# Substitutions in an antibody against interleukin-1

Target, interleukin-1 from Salvator merianae: MESHKEIVDEKLEHLFKHFHEPAGREELLHEPWLYQIWDINQKFLFLKNDVLIAEPLNSNTGDLITLVPNRCIKQTNEKIFPIFMGSQDETQTLCCEDSGSGQPNLKFVKEHIMSLYKECQECKKFTFYAKSEGSKETCSFESAEFPGWFLSTSSESSKPVGLSHQGGADITLFYFEEKKQL

Starting antibody Fv, numbered sequentially along each chain: VH: QVQLQESGPGLVKPSETLSLTCTVSGGSLSGAKWSWIRQPPGKGLEWIGYIDYSGYTVYNPSLKSRVTISVDTAKNQFSLNLNSVTAADTAVYYCARAAYPYRKSSPRDRGIDVWGQGTPVTVSS VL: DIVMTQSPLSLPVTPGEPASMSCRSSQSLLGYNDINYLDWYLQKPGQSPQLLIYLNSKRASGVSDRFSGSGSGTNFTLKISRVEAEDVGVYYCMQTLLYPRTFGPGTKVDIK

A model of the two together, with the target as the first chain:
């Protein structure tokens, strides 16, 4: 069965349950889990020159994104999952920051995703709330630092991923699938 | 073609610091976990830790209080310091590459795929 | 730490015949993506270890198809379909599920 047919709640519950399972011993660490992420218009996320771009998948050329639980934000709603999102090599983490224009910016910064996990700080500027939305198979990623702003892609191909309010022209619903090592 | 070479003194006195350097040639430091592994005489392998290009480290808890791994990107090198050595630290020390499944065209995670030749270190008075 | 054990510790072999050795882990190495996080390494006499098998069943570049890995969970097997003189050395398994990475004690393969 294709993993994108699984429901979002189950995939996120699986991540949170099993990524933390040896968490009682801080020295025993899992590798971050790697995911392919694409929007509902089948545009996949790629990292080009430190900028996250959404475009149709070209064969096996897509980038993988690390998803790591933010274990230091308490889940008061079992259906909302606080996470960090990072580069495949773990060395950069997506950050939401004030642009000075009243709209937040999205960018990768040189912050190791596992350093964020280990430090156990709220780190809201690096945190997204993942939850099932639109359907059982689609997910939204809301910025914890900027409530009401969501990870988004343009309706046009090959444009930077950004942050947008829901219900506009930009796409805020995504599929994701853990990629097995082959 | 990536190659690794260890360098450093082969004899260290007890209580002193063991310092080794691994020189990486034929490739970049990015996209891999640059690792140290040791092997006491006639015994098996012990994983010490790794560093990546960003300077992030993971250490074996058994050695964490004494070990430091560092990276020098200008020299394309990474290094091991092990403090307060005893005879139990006598071993052959290997530097090694653990590949990430990181590049667009691969490689996928393929284990510890490149090893240095190893450098013997004796801890003795 | 995940404890790795290997059996036998010494394995006398005859060239041309098959050989097999086992690796066991103190906890399952089966990841949530259905991949077993186990590698096999060969250390020939006087040499550095070399990767043979990664992720339980994948042969490293340049490794003979005489070598195969199998098993799942806590029990793993390395097989050599036809032993050659060059196969002499110590075979180590290593788990790659968690840090610290941990090796088994090795199986020493010698010609009878």
């Amino acid at each position: 069965m294709e993993s994108h047919k699984e429901i979002v709640d189950e995939k996120l519950e699986h991540l949170f349950k099993h990524f933390h399972e040896p968490a009682g011993r801080e020295e025993l660490l899992h590798e971050p889990w790697l995911y392919q992420i694409w929007d509902i218009n089948q545009k996949f996320l790629f990292l080009k020159n430190d900028v996250l771009i959404a475009e149709p998948l070209n064969s096996n050329t897509g980038d993988l994104i690390t998803l790591v639980p933010n274990r230091c934000i308490k889940q008061t709603n079992e259906k909302i999952f606080p996470i960090f999102m990072g580069s495949q090599d773990e060395t950069q983490t997506l950050c939401c920051e004030d642009s000075g224009s009243g709209q937040p910016n999205l960018k990768f910064v040189k912050e190791h995703i596992m350093s964020l996990y280990k430090e156990c700080q709220e780190c809201k500027k690096f945190t997204f709330y993942a939850k099932s939305e639109g359907s059982k198979e689609t997910c939204s990623f809301e910025s914890a630092e900027f409530p009401g702003w969501f990870l988004s892609t343009s309706s046009e191909s090959s444009k930077p991923v950004g942050l947008s309010h829901q219900g506009g022209a930009d796409i805020t619903l995504f599929y994701f699938e853990e990629k097995k090592q082959l | 073609q990536v190659q690794l070479q260890e360098s450093g003194p082969g004899l260290v006195k007890p209580s002193e610091t063991l310092s080794l350097t691994c020189t990486v040639s034929g490739g970049s430091l990015s996209g891999a976990k640059w690792s140290w592994i040791r092997q006491p005489p006639g015994k098996g392998l012990e994983w010490i830790g790794y560093i990546d290009y960003s300077g992030y480290t993971v250490y074996n808890p058994s050695l964490k209080s004494r070990v430091t791994i560092s990276v020098d990107t200008a020299k394309n090198q990474f290094s091991l310091n092990l403090n307060s050595v005893t005879a139990a630290d006598t071993a052959v020390y290997y530097c090694a590459r653990a590949a990430y499944p990181y590049r667009k065209s691969s490689p996928r995670d393929r284990g510890i795929d490149v090893w240095g030749q190893g450098t013997p270190v004796t801890v003795s008075s | 730490d995940i404890v790795m054990t290997q059996s036998p510790l010494s394995l006398p072999v005859t060239p041309g015949e098959p050989a097999s050795m086992s690796c066991r882990s103190s906890q399952s190495l089966l990841g949530y993506n259905d991949i077993n996080y186990l590698d096999w390494y060969l250390q020939k006499p006087g040499q550095s270890p070399q990767l043979l098998i990664y992720l339980n069943s994948k042969r490293a570049s340049g490794v003979s198809d005489r070598f195969s890995g199998s098993g799942s969970g806590t029990n793993f097997t390395l097989k050599i379909s036809r032993v050659e003189a060059e196969d002499v050395g110590v075979y180590y398994c290593m788990q790659t599920l968690l840090y610290p990475r941990t090796f088994g004690p090795g199986t020493k393969v010698d010609i009878k």

All structures and binding effects here are computed predictions, not experimental measurements.

## The heavy CDR2 and CDR3 loops

Keep or toss heavy Y56F + heavy Y100P + light I35P in trial 1? Keep; predicted binding improves, making this the current lead. Heavy Phe56 loses tyrosine's hydrogen bond to target Lys118 but still packs against target His112, Met114 and Ser115. Heavy Pro100 gives up a hydrogen bond to target Asp89, while light Pro35 stays against target Gln181. The pose shifts, and the backbones of heavy Lys104 and Ser106 now hydrogen-bond to target Gln88. Proline may favor this loop shape, though no substitution is tested alone.

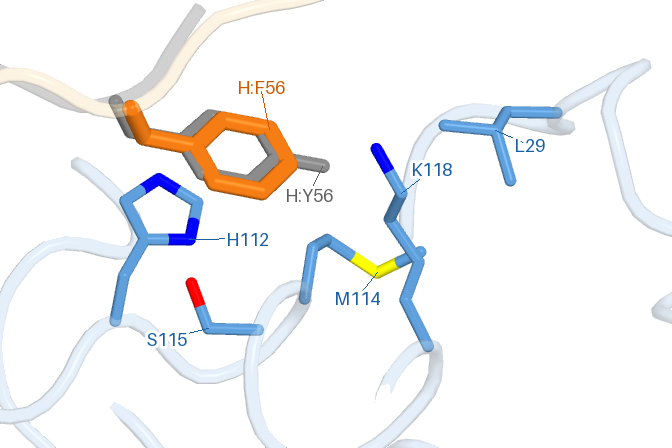
Heavy Y56F, old side chain gray and new orange, with target His112, Met114, Ser115 and Lys118 in blue. Throughout, dashed lines are the polar contacts of just the one model drawn; the discussion ignores those that don't recur across predictions.

True or false: in trial 2, heavy D52N + heavy K104S + light Y32N changes binding very little. False; predicted binding deteriorates sharply, and no reliable pose emerges. In the current lead, heavy Asp52 hydrogen-bonds to target His112, heavy Lys104 reaches target Leu47 and Asp63, and light Tyr32 rests on target His14. Removing charge and reach may undermine all three sites.

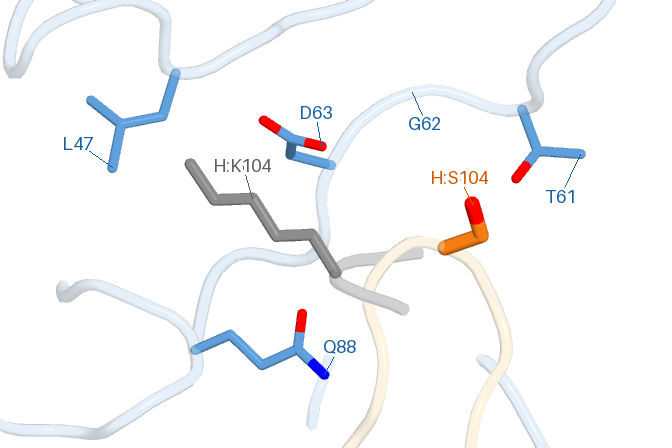
Heavy K104S overlaid on the earlier pose, near target Leu47, Asp63 and Gln88.

## Around target Glu31, Met114 and Lys180

Is heavy R108Q + light N33I, trial 3, expected to enhance or reduce affinity? It is expected to reduce it greatly. Heavy Arg108 forms a salt bridge with target Glu31, which neutral glutamine cannot, and light Asn33 lies against target Lys180, where isoleucine is less polar. The variant's placement is too uncertain to reveal new contacts.

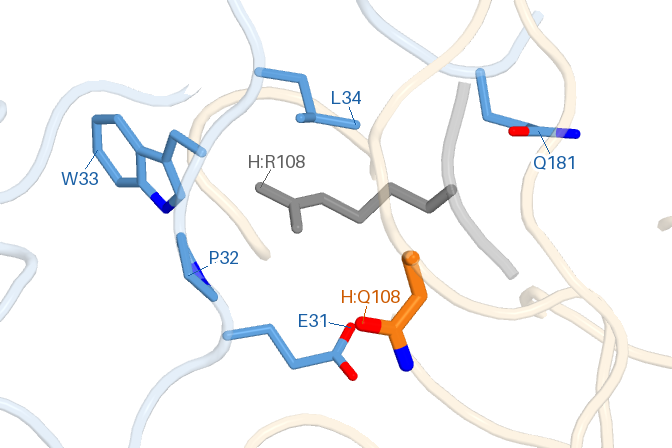
Heavy R108Q overlaid on the earlier pose, near target Glu31 and Gln181.

Is the binder improved by heavy R108I + light Y99I in trial 4? It appears not; modelled binding is far worse, without a settled pose. Light Tyr99 packs against target Leu29 and hydrogen-bonds to target Glu31. Isoleucine side chains offer neither charge nor hydroxyl, so Glu31 probably loses partners on both chains.

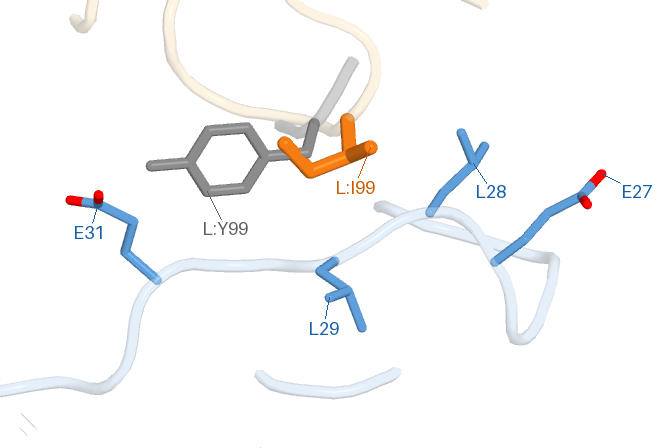
Light Y99I overlaid on the earlier pose, near target Leu29 and Glu31.

Could heavy Y50I + heavy F56N boost binding in trial 5? No, a large drop is predicted, and the pose becomes uncertain. Heavy Tyr50 makes no stable target contact, but heavy Phe56 covers the patch around target Met114. Small, polar asparagine seems a poor replacement for that ring.

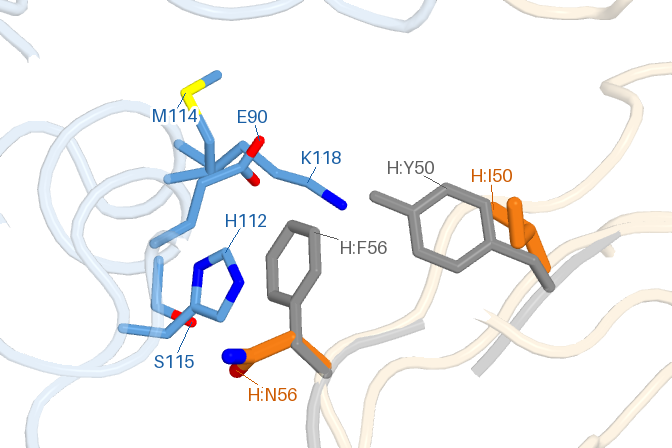
Heavy F56N + heavy Y50I overlaid on the earlier pose, near target Glu90, His112 and Met114.

Keep or toss heavy Y50W + light N33Q in trial 6? Toss; computed binding is much worse, with no dependable pose. Tryptophan might crowd neighboring loops, and the longer glutamine might fit poorly against target Lys180, but the contacts do not explain so large a loss.

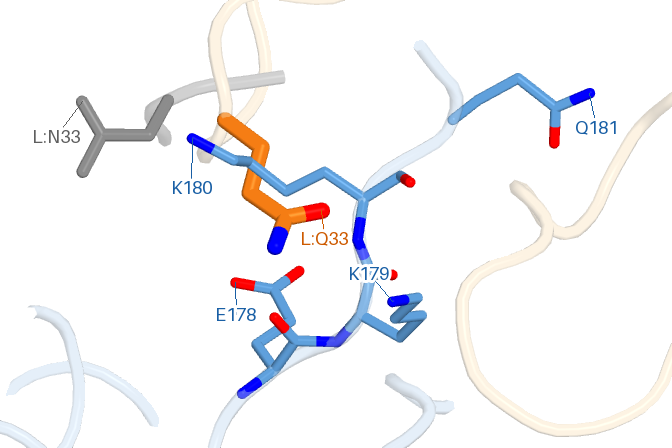
Light N33Q overlaid on the earlier pose, near target Glu178 and Lys180.

True or false: heavy F56E + heavy R108M + light L98I barely changes binding in trial 7. False; predicted binding falls steeply, and the pose is unresolved. Glutamate puts charge where a ring met target Met114, methionine cannot form a salt bridge with target Glu31, and isoleucine reshapes the side chain touching target His30. Any could contribute.

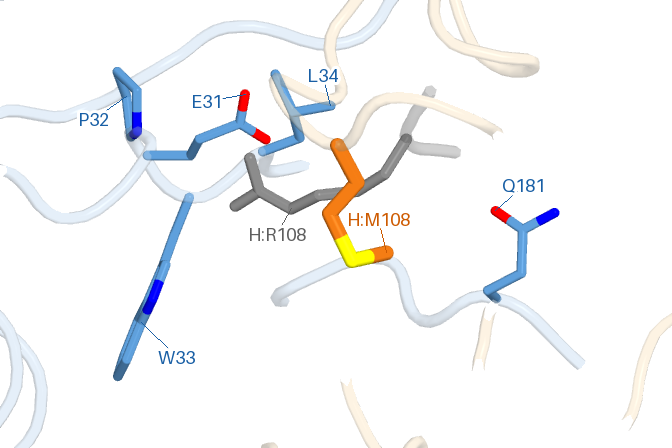
Heavy R108M overlaid on the earlier pose, near target Glu31, Trp33 and Gln181.

## Heavy and light partners of the acidic residues

Should heavy K33S + heavy F56Y raise or lower affinity in trial 8? It is expected to lower it greatly, leaving no trustworthy pose. Heavy Lys33 forms salt bridges with target Glu31 and Glu90, which short, neutral serine cannot reproduce. Since the starting design accommodates heavy Tyr56, the lysine's loss is the likelier cause.

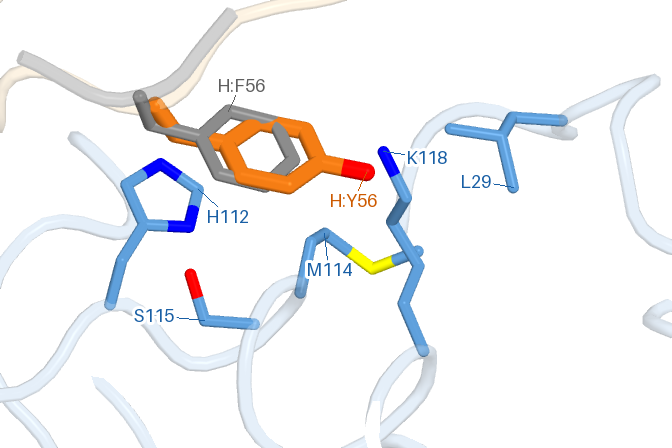
Heavy F56Y overlaid on the earlier pose, near target His112, Met114 and Lys118.

Does heavy R108L + light Y54M + light Y99M improve the binder in trial 9? Apparently not; predicted binding worsens greatly, with no clear placement. Light Tyr54 only grazes target Gln181, so the more plausible cost is replacing two polar partners of target Glu31 with hydrophobic side chains.

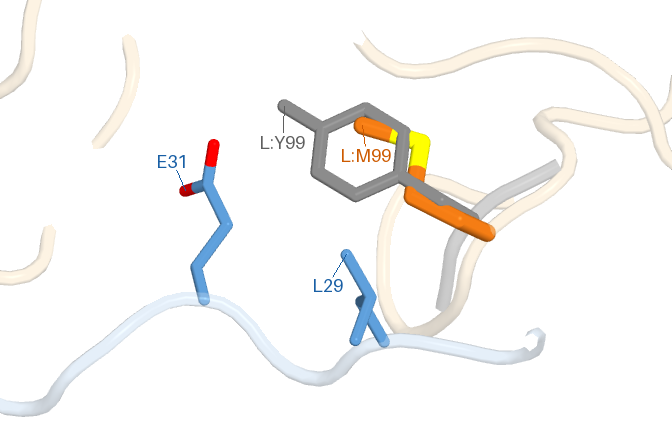
Light Y99M overlaid on the earlier pose, near target Leu29 and Glu31.

Could heavy Y50V + heavy D52N + heavy K104G strengthen binding in trial 10? No, it is predicted to be far weaker, and the pose is unreliable. As in trial 2, neutralizing heavy Asp52 may weaken its bond to target His112. Glycine removes the side chain reaching target Asp63 and may loosen the loop.

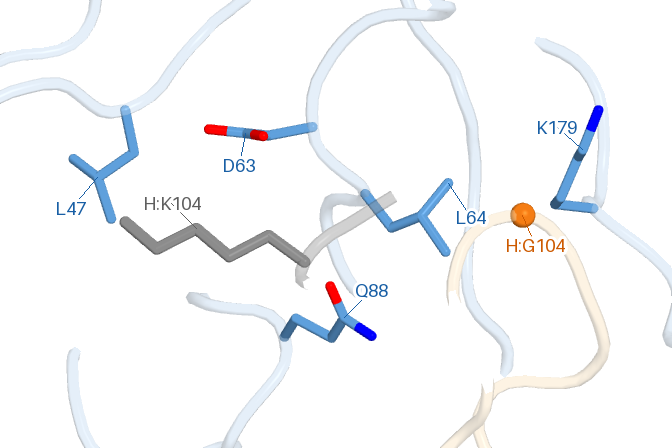
Heavy K104G overlaid on the earlier pose, near target Leu47, Asp63 and Gln88.

Keep or toss heavy T57S + heavy R108L + light Y99E in trial 11? Toss; modelled binding drops sharply, without a convincing pose. Heavy Thr57 merely brushes target Lys118. The other substitutions remove a positive charge beside target Glu31 and add a negative one, probably causing repulsion.

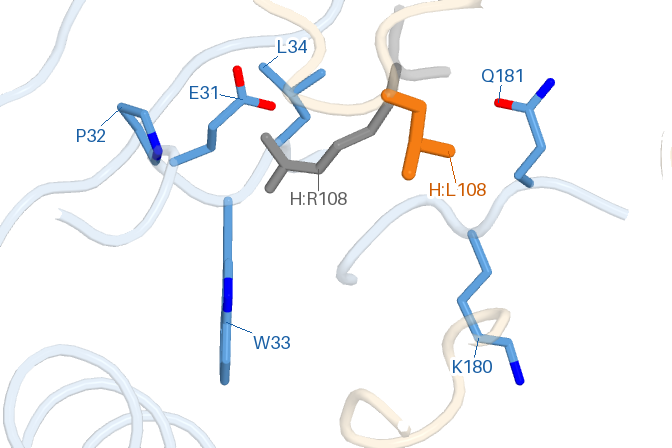
Heavy R108L overlaid on the earlier pose, near target Glu31 and Gln181.

True or false: light L98I + light R101G has little effect on binding in trial 12. False; computed binding deteriorates greatly, and the pose is left uncertain. The change beside target His30 is conservative, whereas glycine erases light Arg101's salt bridge to target Glu31, the stronger suspect.

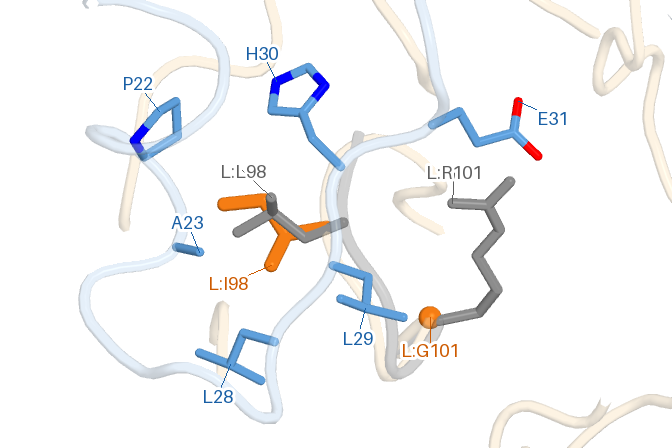
Light L98I + light R101G overlaid on the earlier pose, near target His30 and Glu31.

## Heavy CDR3 and its neighbors

Is heavy F56Y + heavy D109R expected to enhance or reduce affinity in trial 13? It is expected to enhance it, and this becomes the current lead. Heavy Asp109 sat near the like-charged target Glu31, whereas Arg109 forms a salt bridge with it. Heavy Tyr56 retains packing on target His112 and Met114, and light Tyr37 gains contact with target Gln181. Turning repulsion into attraction plausibly helps, although the two substitutions are not separated.

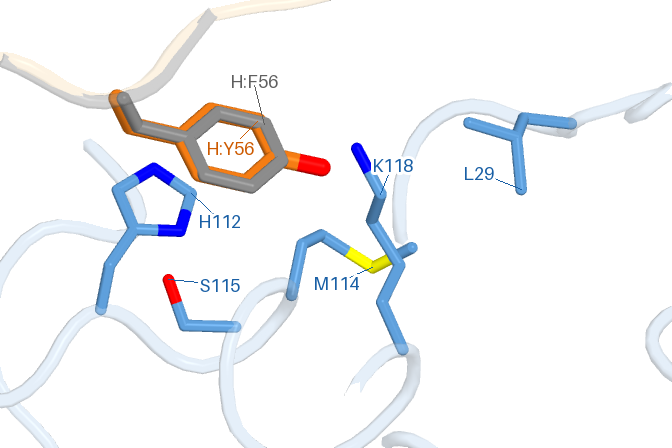
Heavy F56Y near target His112, Met114, Ser115 and Lys118.

Is the binder improved by heavy Y53H + heavy S106W + light Y99N in trial 14? It appears not; predicted binding is far worse. Heavy His53 loses tyrosine's hydrogen bond to target Asp89, and light Asn99 only skims target Leu29, with no bond to Glu31. In the shifted pose, heavy Trp106 trades a backbone bond to target Gln88 for packing along target Lys179 to Gln181, apparently too little compensation.

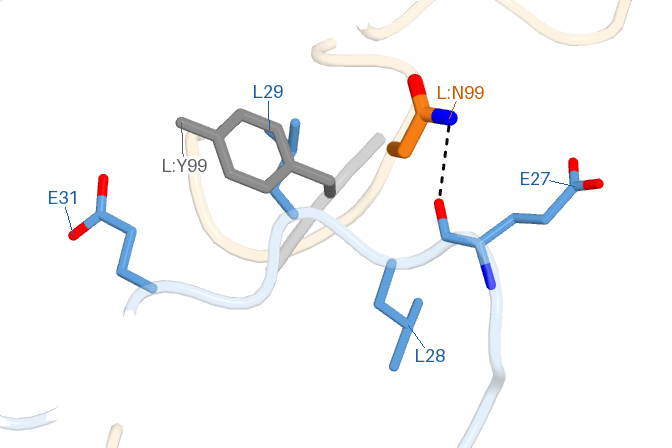
Light Y99N near target Glu27, Leu28, Leu29 and Glu31.

Could heavy R108N + light P35I boost binding in trial 15? Yes, a gain is predicted, and this becomes the current lead. By now heavy Arg108 only grazes target Gln181, and Asn108 makes no lasting contact. Light Ile35 packs on target Lys180 instead of Gln181, while heavy Pro101 gains target Leu34 and light Asn33 gains target Trp33. Arg108 may have become dispensable once heavy Arg109 took over at target Glu31; earlier replacements lacked that support and came with other substitutions.

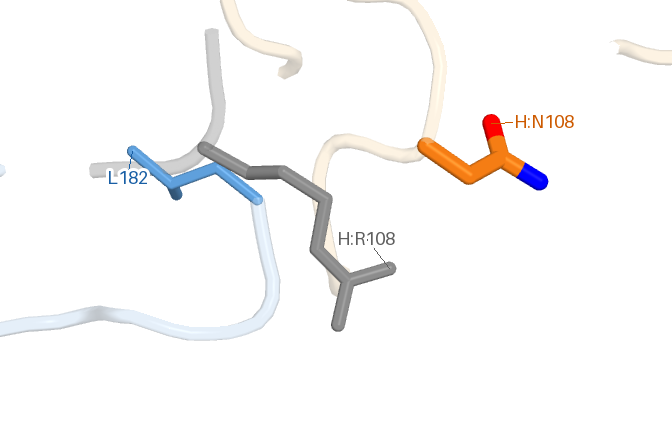
Heavy R108N, with the old binder overlaid on the new pose, near target Leu182.

Keep or toss heavy R103K + heavy K104P + heavy R110Y in trial 16? Toss; predicted binding worsens greatly. Heavy Arg103 forms a salt bridge with target Asp63, which Lys103 loses despite its charge. Heavy 104 touches the target only lightly before and after, and heavy 110 has no stable contact. Heavy Pro101 also leaves target Leu34, suggesting that the new proline distorts the loop.

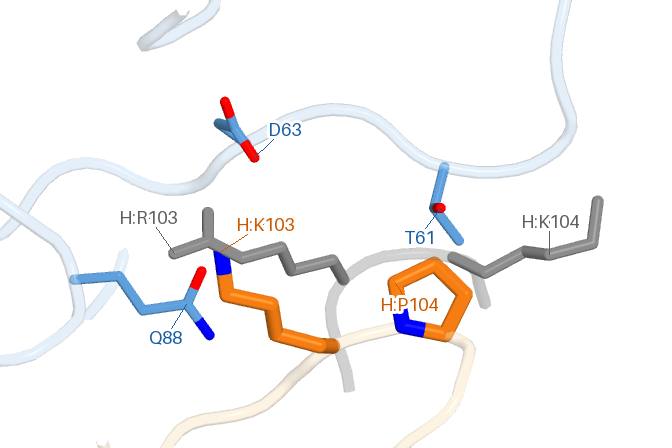
Heavy K104P + heavy R103K near target Thr61, Asp63 and Gln88.

## The whole interface

The best design comes from trial 15 and carries heavy Y100P + heavy R108N + heavy D109R. It is predicted to bind far better than the start, with a confidently modelled interface.

Final sequence: VH: QVQLQESGPGLVKPSETLSLTCTVSGGSLSGAKWSWIRQPPGKGLEWIGYIDYSGYTVYNPSLKSRVTISVDTAKNQFSLNLNSVTAADTAVYYCARAAPPYRKSSPNRRGIDVWGQGTPVTVSS VL: DIVMTQSPLSLPVTPGEPASMSCRSSQSLLGYNDINYLDWYLQKPGQSPQLLIYLNSKRASGVSDRFSGSGSGTNFTLKISRVEAEDVGVYYCMQTLLYPRTFGPGTKVDIK

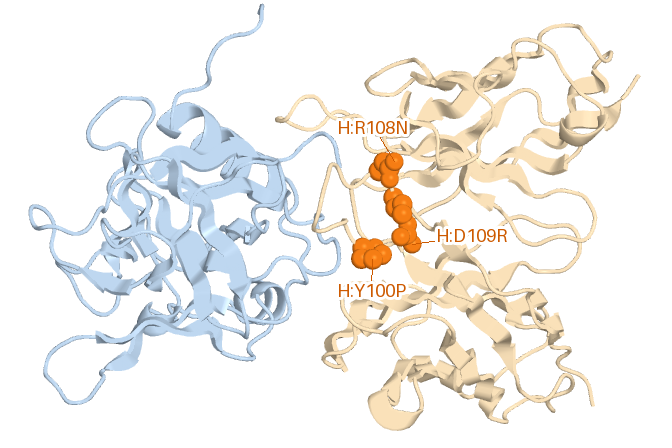
The final complex, target pale blue and binder pale orange, with side chains that differ from the start as orange spheres.

The predictions favor positive side chains facing the target's acidic residues: heavy Lys33 at Glu31 and Glu90, light Arg101 at Glu31, and heavy Arg103 at Asp63. They also favor arginine over aspartate at heavy 109, although its salt bridge is not among the final model's main contacts.

Rings that both pack and hydrogen-bond suit light 99 at target Leu29 and Glu31, and heavy 53 at target Thr91 and Asp89. Heavy 56 can be tyrosine or phenylalanine over target Met114. Short polar side chains suit heavy Asp52 at target His112 and light Asn33 at target Glu178.

Because every trial combines substitutions, these preferences are inferences. The predictions argue against adding negative charge near target Glu31, stripping away its partners, or exchanging the interface's aromatic rings for smaller side chains.